Scientist: The target is the surface composition regulator from Enterobacterales: MINFEKIILEYSEQYTDFAASTIAFMESQEKKIDADEISRRIPQEKRPFFNERLGHYRDIYRPQQ

The starting antibody Fv, numbered sequentially along each chain, is: VH: QVQLVQSGAEVKKPGSSVKVSCKASGGNSHGLLISWVRQAPGQGLEWMGWIIRFFLLANYAQKFQGRVIITADESSNTAYMELNSLKSEDTAVYYCAKPKLISTDPYYPPPSFYFEIWGQGTMVTVSS VL: DIVLTQTPLSLPVSLGDQASISCRSSQSGLPIGGKNHIHWYLQKPGQSPKLLIYKNSERASGVPDRFSGSGSGTDFTLKISRVEAEDLGVYFCSQYTAVFDETFGAGTKLELK

Predicted structure:
């Protein structure tokens, strides 16, 4: 039997980071995106990582002024 | 061994819509990220967009923004691409592909990807 | 927007020839800093594209060592040391763009003289 939960956990940091970067970029383009809804789909133990990465990419993509 | 199996060929009239499916099967496939690429006859490859199935987060190429909708079925390993307001120039083979993310530094910059596995393609013909 | 320019668009060869295909990126790196990663695909007639080289120089599983990729910055090259009949088809380079898009070169058709 394939353990889908283990497979998701093995890839979750890469995809969580990719999701965080995408959200921050979409926000910088003023596209409508619900970052909180996406965060709720992330496993609870990975949410601190997601929030840290989201903050990182928001700082990178946020325009001055 | 992961395989991507797409729905069959379609003939459509201008102004209509098409919805192509892509099911990941075999091995440890979870199809978390699925991308869509098309190829008009005798032409090159055009990226259309992707979806992260687990997060239901989709992104679209600027050319297709507003006409393409990429979705996924959470209960199956299936992604869908719907292209609306079809024109004759939308005649093409539509591929789904499974990207593999690349990062050597998870804190800098966003991961890139390459298309590790491709579906067999779905011919969509738009004619009056 | 990043543009990938492939040259030549058509490359006639004889079997056993060495072949060289160029891919030039309009941008030397990601806007926020980082390496350009160019990937190469081969599409044989009537088939889907298949991964050949990833991350500039890494061969995909099952790809013979007569294929090599090189380059950095904006200039990248795919070489085939000795062309075989199974190598004929269209070669595409691709790059992840700064706006989270993937872009492709126009393709290089490797065909018999």
């Amino acid at each position: 039997m394939i353990n889908f939960e283990k497979i998701i956990l093995e890839y979750s940091e890469q995809y969580t980071d990719f999701a965080a970067s995408t959200i921050a970029f979409m926000e910088s383009q003023e596209k409508k995106i619900d970052a909180d809804e996406i965060s709720r789909r992330i496993p609870q133990e990975k949410r601190p990582f997601f929030n840290e990465r989201l903050g990182h990419y928001r700082d990178i993509y946020r325009p001055q002024q | 061994q992961v395989q991507l199996v797409q729905s069959g060929a379609e003939v459509k009239k201008p102004g209509s819509s098409v919805k192509v499916s892509c099911k990941a099967s075999g091995g440890n496939s979870h199809g978390l990220l699925i991308s869509w690429v098309r190829q008009a006859p005798g032409q090159g490859l055009e990226w259309m967009g992707w979806i992260i199935r687990f997060f239901l987060l989709a992104n679209y190429a600027q050319k297709f923004q507003g006409r393409v909708i990429i979705t996924a079925d959470e209960s199956s390993n299936t992604a869908y691409m719907e292209l609306n307001s079809l024109k004759s120039e939308d005649t093409a083979v539509y591929y789904c592909a499974k990207p593999k993310l690349i990062s050597t530094d998870p804190y800098y910059p966003p991961p890139s990807f390459y298309f590790e596995i491709w579906g067999q393609g779905t011919m969509v013909t738009v004619s009056s | 927007d990043i543009v990938l320019t492939q040259t030549p668009l058509s490359l006639p060869v004889s079997l056993g020839d060495q072949a060289s295909i160029s891919c030039r990126s309009s941008q030397s790196g990601l806007p926020i800093g980082g390496k350009n990663h160019i990937h190469w695909y081969l599409q044989k007639p009537g088939q889907s594209p298949k991964l050949l080289i990833y991350k500039n120089s890494e061969r995909a599983s099952g790809v013979p060592d007569r294929f090599s990729g090189s380059g950095s910055g904006t200039d990248f090259t795919l070489k085939i040391s000795r062309v075989e009949a199974e190598d004929l088809g269209v070669y595409f380079c691709s790059q992840y763009t700064a706006v989270f898009d993937e872009t492709f070169g126009a393709g290089t058709k490797l065909e018999l003289k």

Every structure and outcome here is a model prediction rather than an experimental result.

Is predicted binding tighter or looser after VH F54P/P109Y?

Colleague: Tighter, and this mutant becomes the baseline. In CDR-H2, Phe54 packs against target Ile8, whereas proline only grazes Arg41. In CDR-H3, position 109 skims target Tyr57 with either residue, but neighbouring Tyr107 gains packing on Asp17, and Tyr108 a backbone hydrogen bond to His56. Neither substitution can take sole credit.

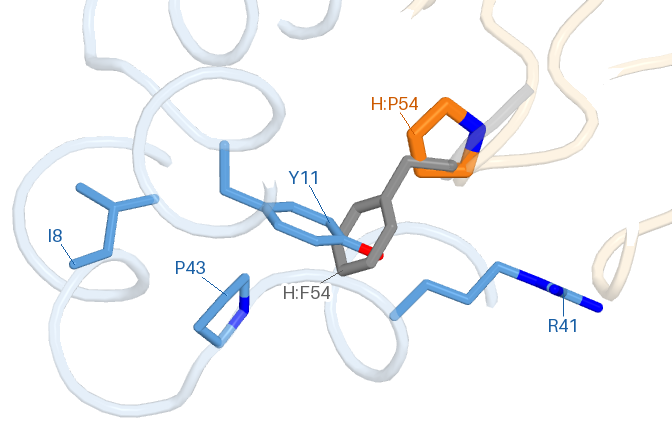
VH F54P beside target Ile8, Tyr11, Arg41 and Pro43, with the old side chain gray, the new one orange and target residues blue. Only one of the repeated predictions is pictured each time, with dashes for its possible hydrogen bonds; the discussion ignores those that don't recur across predictions.

Scientist: Does VH P111S reduce predicted binding?

Colleague: No, it increases it greatly, so the serine joins the baseline. It only brushes target Asp17 and Phe18, giving up proline's packing on Phe18. Over in CDR-H2, however, Ile52 switches to target Tyr15, Arg53 forms a salt bridge with Glu10, and Pro54 packs on that glutamate. A more flexible CDR-H3 may let the antibody seat better.

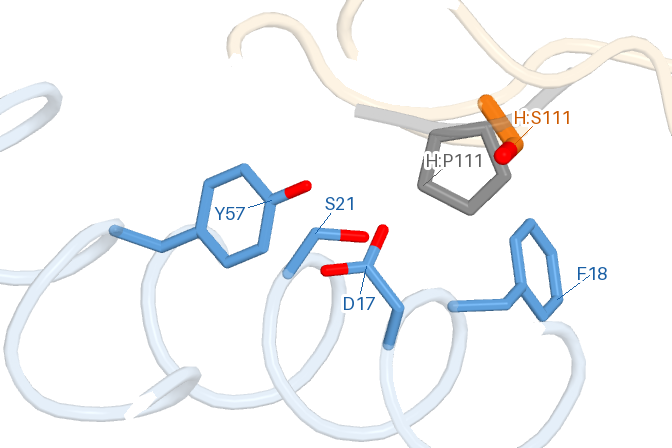
VH P111S with target Asp17, Phe18, Ser21 and Tyr57.

Scientist: Does VH L56Y/L57E make this a weaker binder in the model?

Colleague: Yes, far weaker, with no reliable pose. In the baseline, VH Leu56 lies against target Arg41, and Leu57 covers Ala19, Thr22, Ile23 and Met26. Burying a charge on that largely nonpolar patch is probably costly, though the tyrosine may contribute.

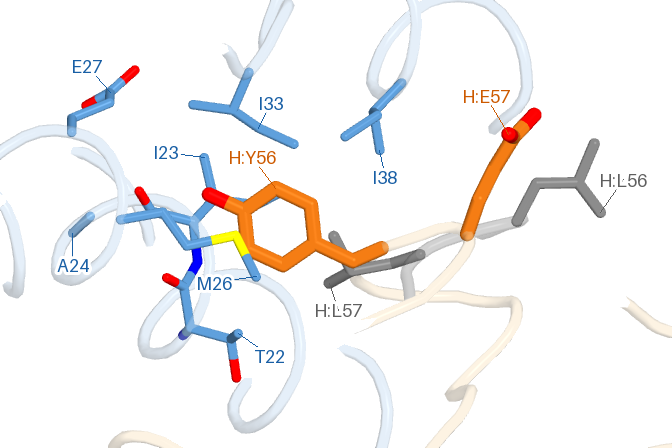
VH L56Y/L57E laid onto the baseline pose, near target Thr22, Ile23, Met26 and Ile38.

Scientist: Does VH L56Y/L101G reduce predicted affinity?

Colleague: Yes, it seems to fall sharply. Tyr56 still packs on target Arg41, but glycine loses the hold that CDR-H3's Leu101 has on Gln14, Tyr15 and Phe18. VH Ile102 moves onto the two rings, and VH Arg53 loses its salt bridge. The missing leucine is a plausible cause, although the substitutions aren't separated.

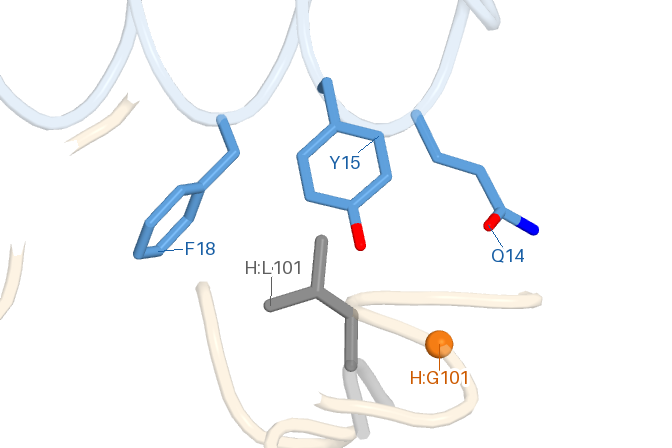
VH L101G with target Gln14, Tyr15 and Phe18.

Scientist: What would you anticipate for binding with VH P54E?

Colleague: A predicted decline. Pro54 packs on target Glu10 and Tyr11, with a backbone hydrogen bond to Tyr11. Glutamate merely grazes target Arg41, and the salt bridge from VH Arg53 disappears. Proline probably holds the loop in a useful shape, and an acid may also be repelled by Glu10.

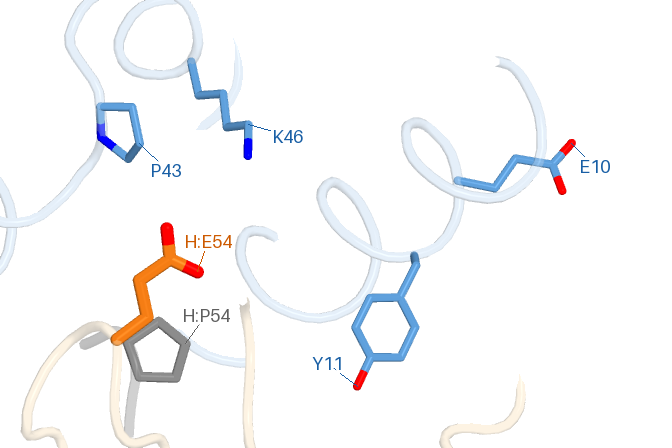
VH P54E with target Glu10, Tyr11, Pro43 and Lys46.

Scientist: Can you determine whether predicted binding rises after VL F100V?

Colleague: It stays about flat, so we keep the baseline. This CDR-L3 phenylalanine touches target Phe18, Ser21, Thr22, Phe25 and Tyr61, while valine retains only Phe25. The contacts don't explain why that loss costs so little.

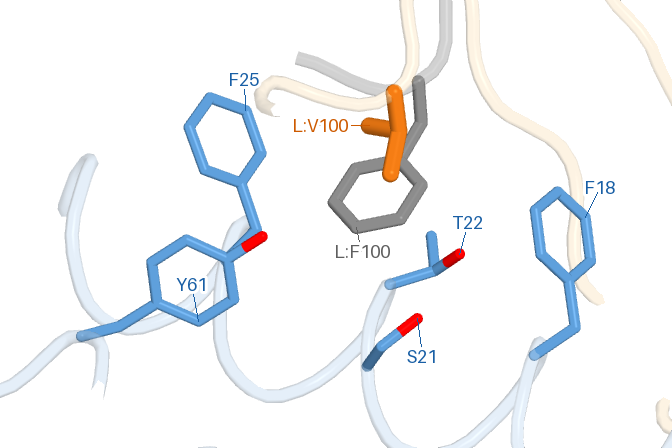
VL F100V with target Phe18, Ser21, Thr22, Phe25 and Tyr61.

Scientist: Tighter or looser in the model after VH A58L?

Colleague: Neither, really, and Ala58 stays. Both side chains hardly reach target Met26, so the added bulk in CDR-H2 apparently finds nothing to pack against.

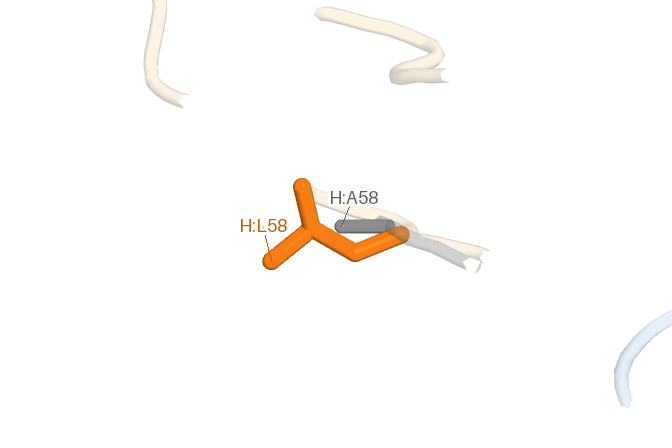
VH A58L, with no target residue close enough to be drawn.

Scientist: Does VH H30L/F55Y reduce modelled binding?

Colleague: Yes, severely. Position 30 in CDR-H1 has no steady contact either way. Phe55 in CDR-H2 nestles among target Tyr11, Tyr15, Thr16, Ala19, Ile38 and Ile42. Tyrosine hydrogen-bonds to Thr16 but packs only on Ala19 and Ile42, and VH Arg53 and Pro54 lose their bonds to Glu10 and Tyr11. The hydroxyl may suit this greasy pocket poorly, though I can't exclude an effect of H30L.

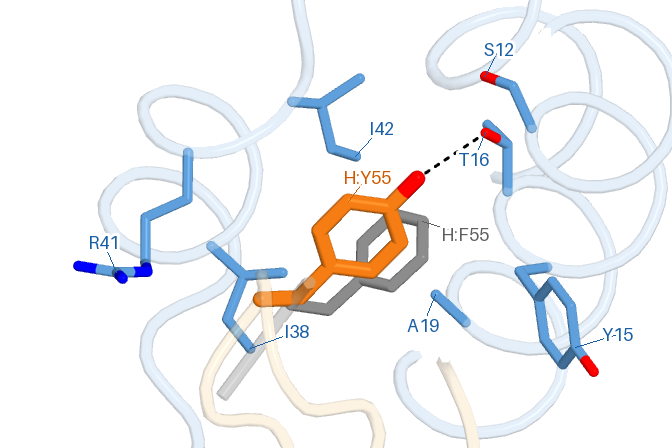
VH F55Y with target Tyr15, Thr16, Ala19, Ile38 and Ile42.

Scientist: Is VH L57M predicted to make a weaker binder?

Colleague: Yes, weaker. Methionine keeps target Ala19, Thr22 and Ile23 but trades Met26 for Ile38, while VH Leu32, Arg53 and Pro54 all let go of target Glu10. Leucine's branched shape seems to matter as well as its hydrophobicity.

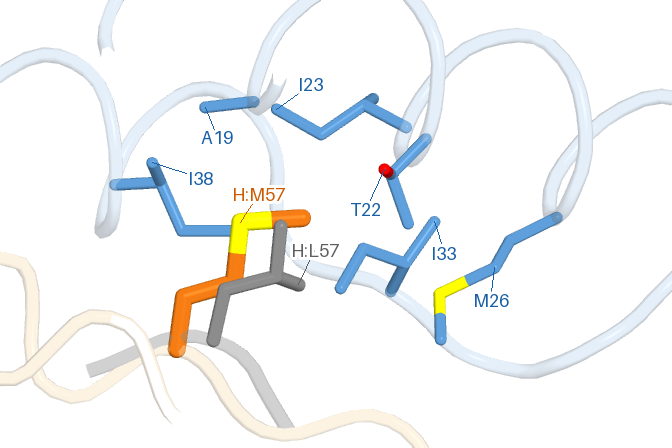
VH L57M with target Ala19, Thr22, Ile23, Met26 and Ile38.

Scientist: Does VH L101A/S111G reduce computed affinity?

Colleague: Yes, it appears to drop steeply. Neither new residue steadily touches the target, so Leu101's packing on Gln14, Tyr15 and Phe18 vanishes along with Ser111's light contacts. The hold on target Glu10 goes too. Both mutants that shrink Leu101 suggest its bulk is needed, but each carries a second substitution.

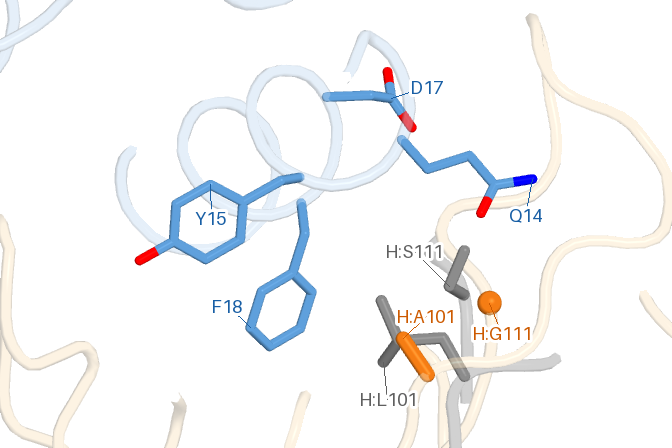
VH L101A/S111G with target Gln14, Tyr15, Asp17 and Phe18.

Scientist: If you tried VH F113I, what outcome would you anticipate?

Colleague: A large decline in predicted binding. Isoleucine still packs on target Phe18, as this CDR-H3 phenylalanine does, but VH Leu57 and Asn59 lose Met26, and Ile52 leaves Tyr15. The ring may brace the surrounding loops, though the local contact alone doesn't explain the drop.

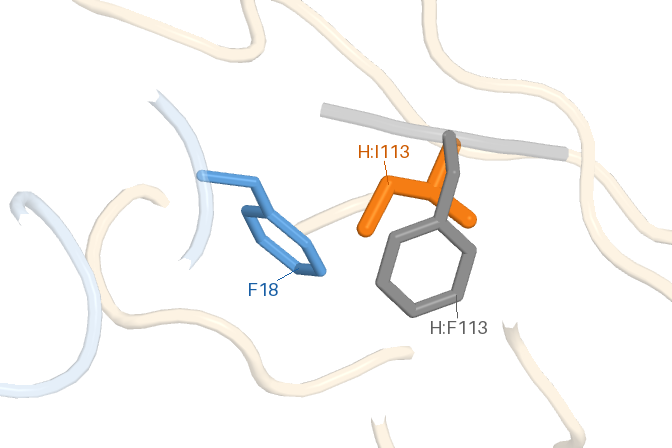
VH F113I with target Phe18.

Scientist: Does modelled binding rise after VH I52L?

Colleague: Yes, it rises, and this mutant is the new baseline. Isoleucine packs on target Tyr15, while leucine reaches both Tyr15 and Ala19. Moving the branch one carbon outward apparently lets this CDR-H2 side chain span two turns of the target helix.

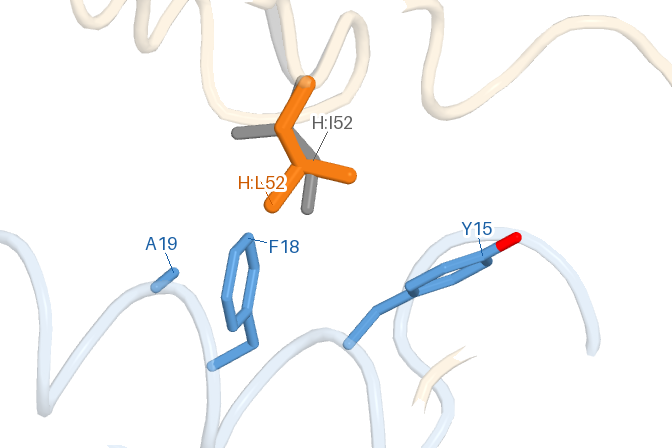
VH I52L with target Tyr15, Phe18 and Ala19.

Scientist: Is predicted binding tighter or looser after VH L52Y?

Colleague: Much looser. Tyrosine keeps target Tyr15 and Ala19 and adds a hydrogen bond to the Glu10 backbone. But VH Phe55 loses Tyr15, Pro54 loses its bond to Tyr11, and framework Glu74 loses a salt bridge with target Lys6. The larger ring probably crowds its neighbours out of place.

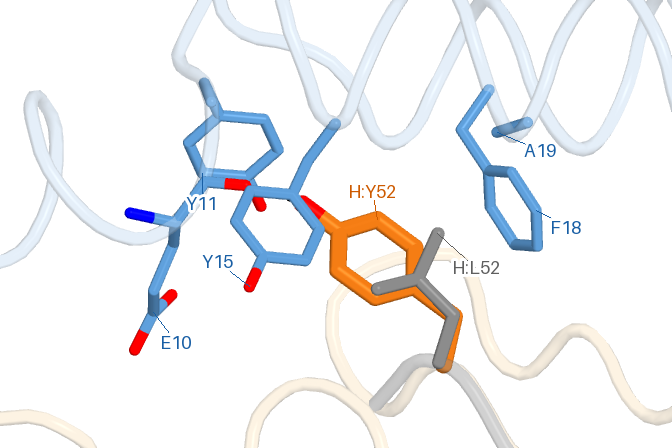
VH L52Y with target Glu10, Tyr11, Tyr15, Phe18 and Ala19.

Scientist: Does VH Y108K reduce predicted binding?

Colleague: No, binding roughly holds, and the baseline stands. Lysine gives up the ring's packing on target His56 but preserves the backbone hydrogen bond to it, which may be what counts at this CDR-H3 position.

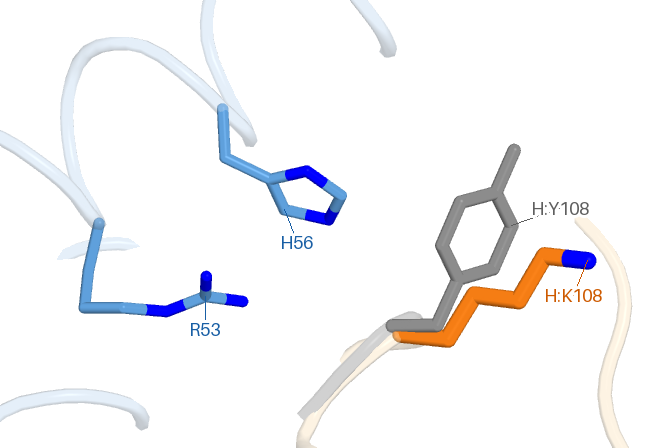
VH Y108K with target Arg53 and His56.

Scientist: Does VH R53M make a weaker binder in the predictions?

Colleague: Yes, weaker. Uncharged methionine cannot replace arginine's salt bridge with target Glu10, and it only skims Arg41. No other contact changes stand out, which suggests that the charge pair itself contributes.

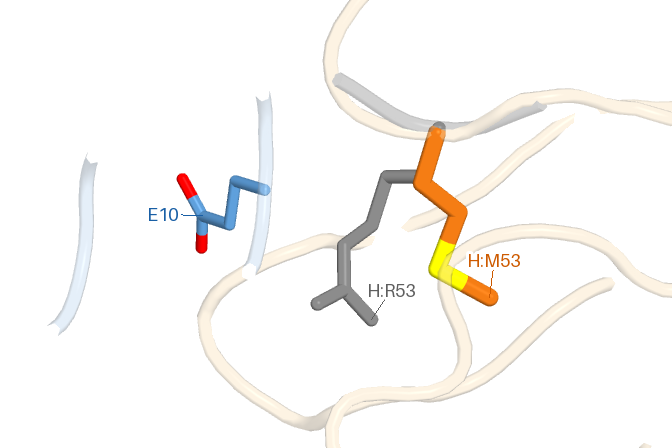
VH R53M with target Glu10.

Scientist: Does VH Y108F reduce modelled affinity?

Colleague: No, it seems steady, so Tyr108 remains. Phenylalanine retains both the packing and the backbone bond to target His56. As with lysine, the tyrosine hydroxyl looks dispensable.

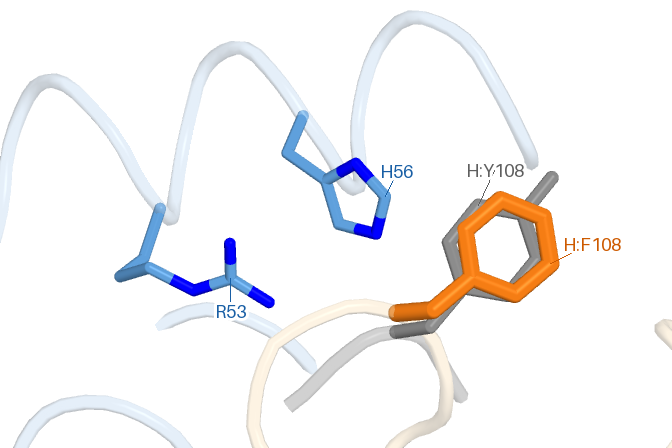
VH Y108F with target Arg53 and His56.

Scientist: What would you anticipate from VL A98F?

Colleague: Essentially no change in predicted binding, so it isn't carried forward. This CDR-L3 alanine just brushes target Phe25 and Tyr61, whereas phenylalanine packs on Tyr61. VL Ile32 and Phe100 already contact that ring, perhaps leaving little to gain.

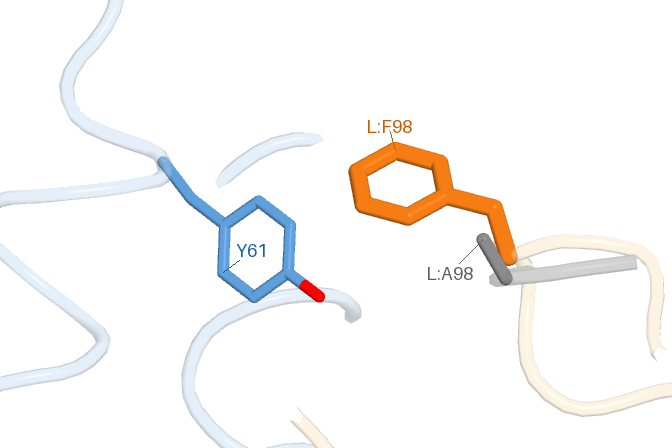
VL A98F with target Tyr61.

Scientist: Can you determine whether computed binding rises after VH L57T?

Colleague: It falls a long way. Of leucine's partners, threonine keeps only target Met26. The pose shifts, VH Leu33 and Leu52 lose target Tyr15, and Arg53 loses Glu10. A short, polar side chain probably cannot fill this patch.

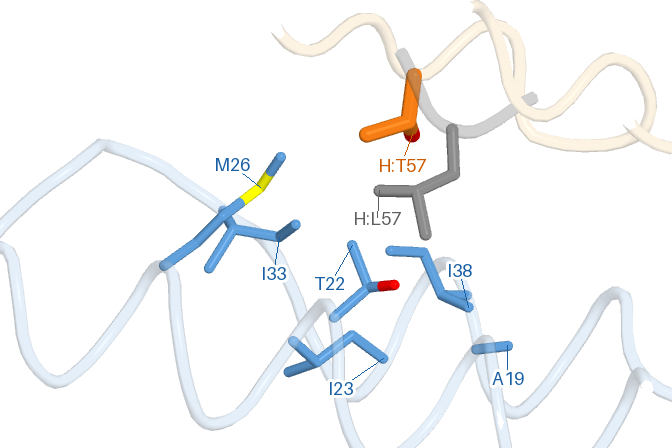
VH L57T with target Ala19, Thr22, Ile23, Met26, Ile33 and Ile38.

Scientist: Which design comes out best overall?

Colleague: VH I52L/F54P/P109Y/P111S, with VL unchanged. It has a confidently modelled interface and is predicted to bind far better than the starting antibody: VH: QVQLVQSGAEVKKPGSSVKVSCKASGGNSHGLLISWVRQAPGQGLEWMGWILRPFLLANYAQKFQGRVIITADESSNTAYMELNSLKSEDTAVYYCAKPKLISTDPYYYPSSFYFEIWGQGTMVTVSS VL: DIVLTQTPLSLPVSLGDQASISCRSSQSGLPIGGKNHIHWYLQKPGQSPKLLIYKNSERASGVPDRFSGSGSGTDFTLKISRVEAEDLGVYFCSQYTAVFDETFGAGTKLELK

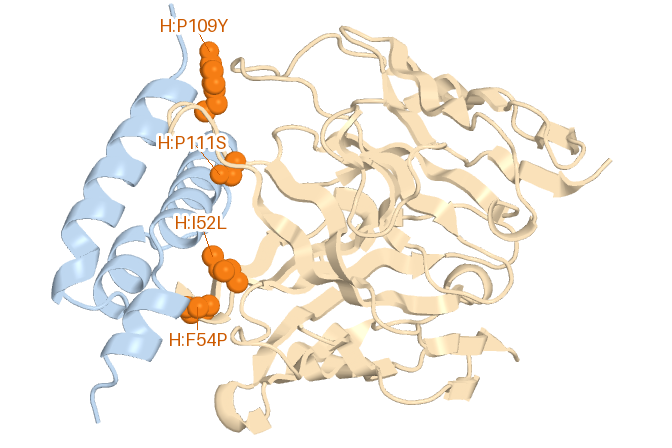
The final complex, with the target pale blue, the binder pale orange and side chains that differ from the start as orange spheres.

Scientist: So what does this target want from a binder?

Colleague: The predictions favor closely fitted hydrophobic side chains along the target helix bearing Tyr15, Phe18, Ala19 and Thr22. That means leucine at VH 52 and 57, phenylalanine at VH 113 and, judging from paired substitutions, Phe55 and Leu101. They also favor VH Arg53 opposite target Glu10, Pro54 against Tyr11, and serine over proline at VH 111.

VH 108 seems to rely on its backbone and accepts a ring or lysine. VH 58 and VL 98 and 100 tolerate the size changes tried, without benefit.

The things to avoid are polar or differently shaped residues at VH 57, a bulky ring at 52, an acid at 54, losing the charge at 53 or the ring at 113, and probably shrinking 101. An extra hydrogen bond is not predicted to pay when it disturbs the surrounding fit.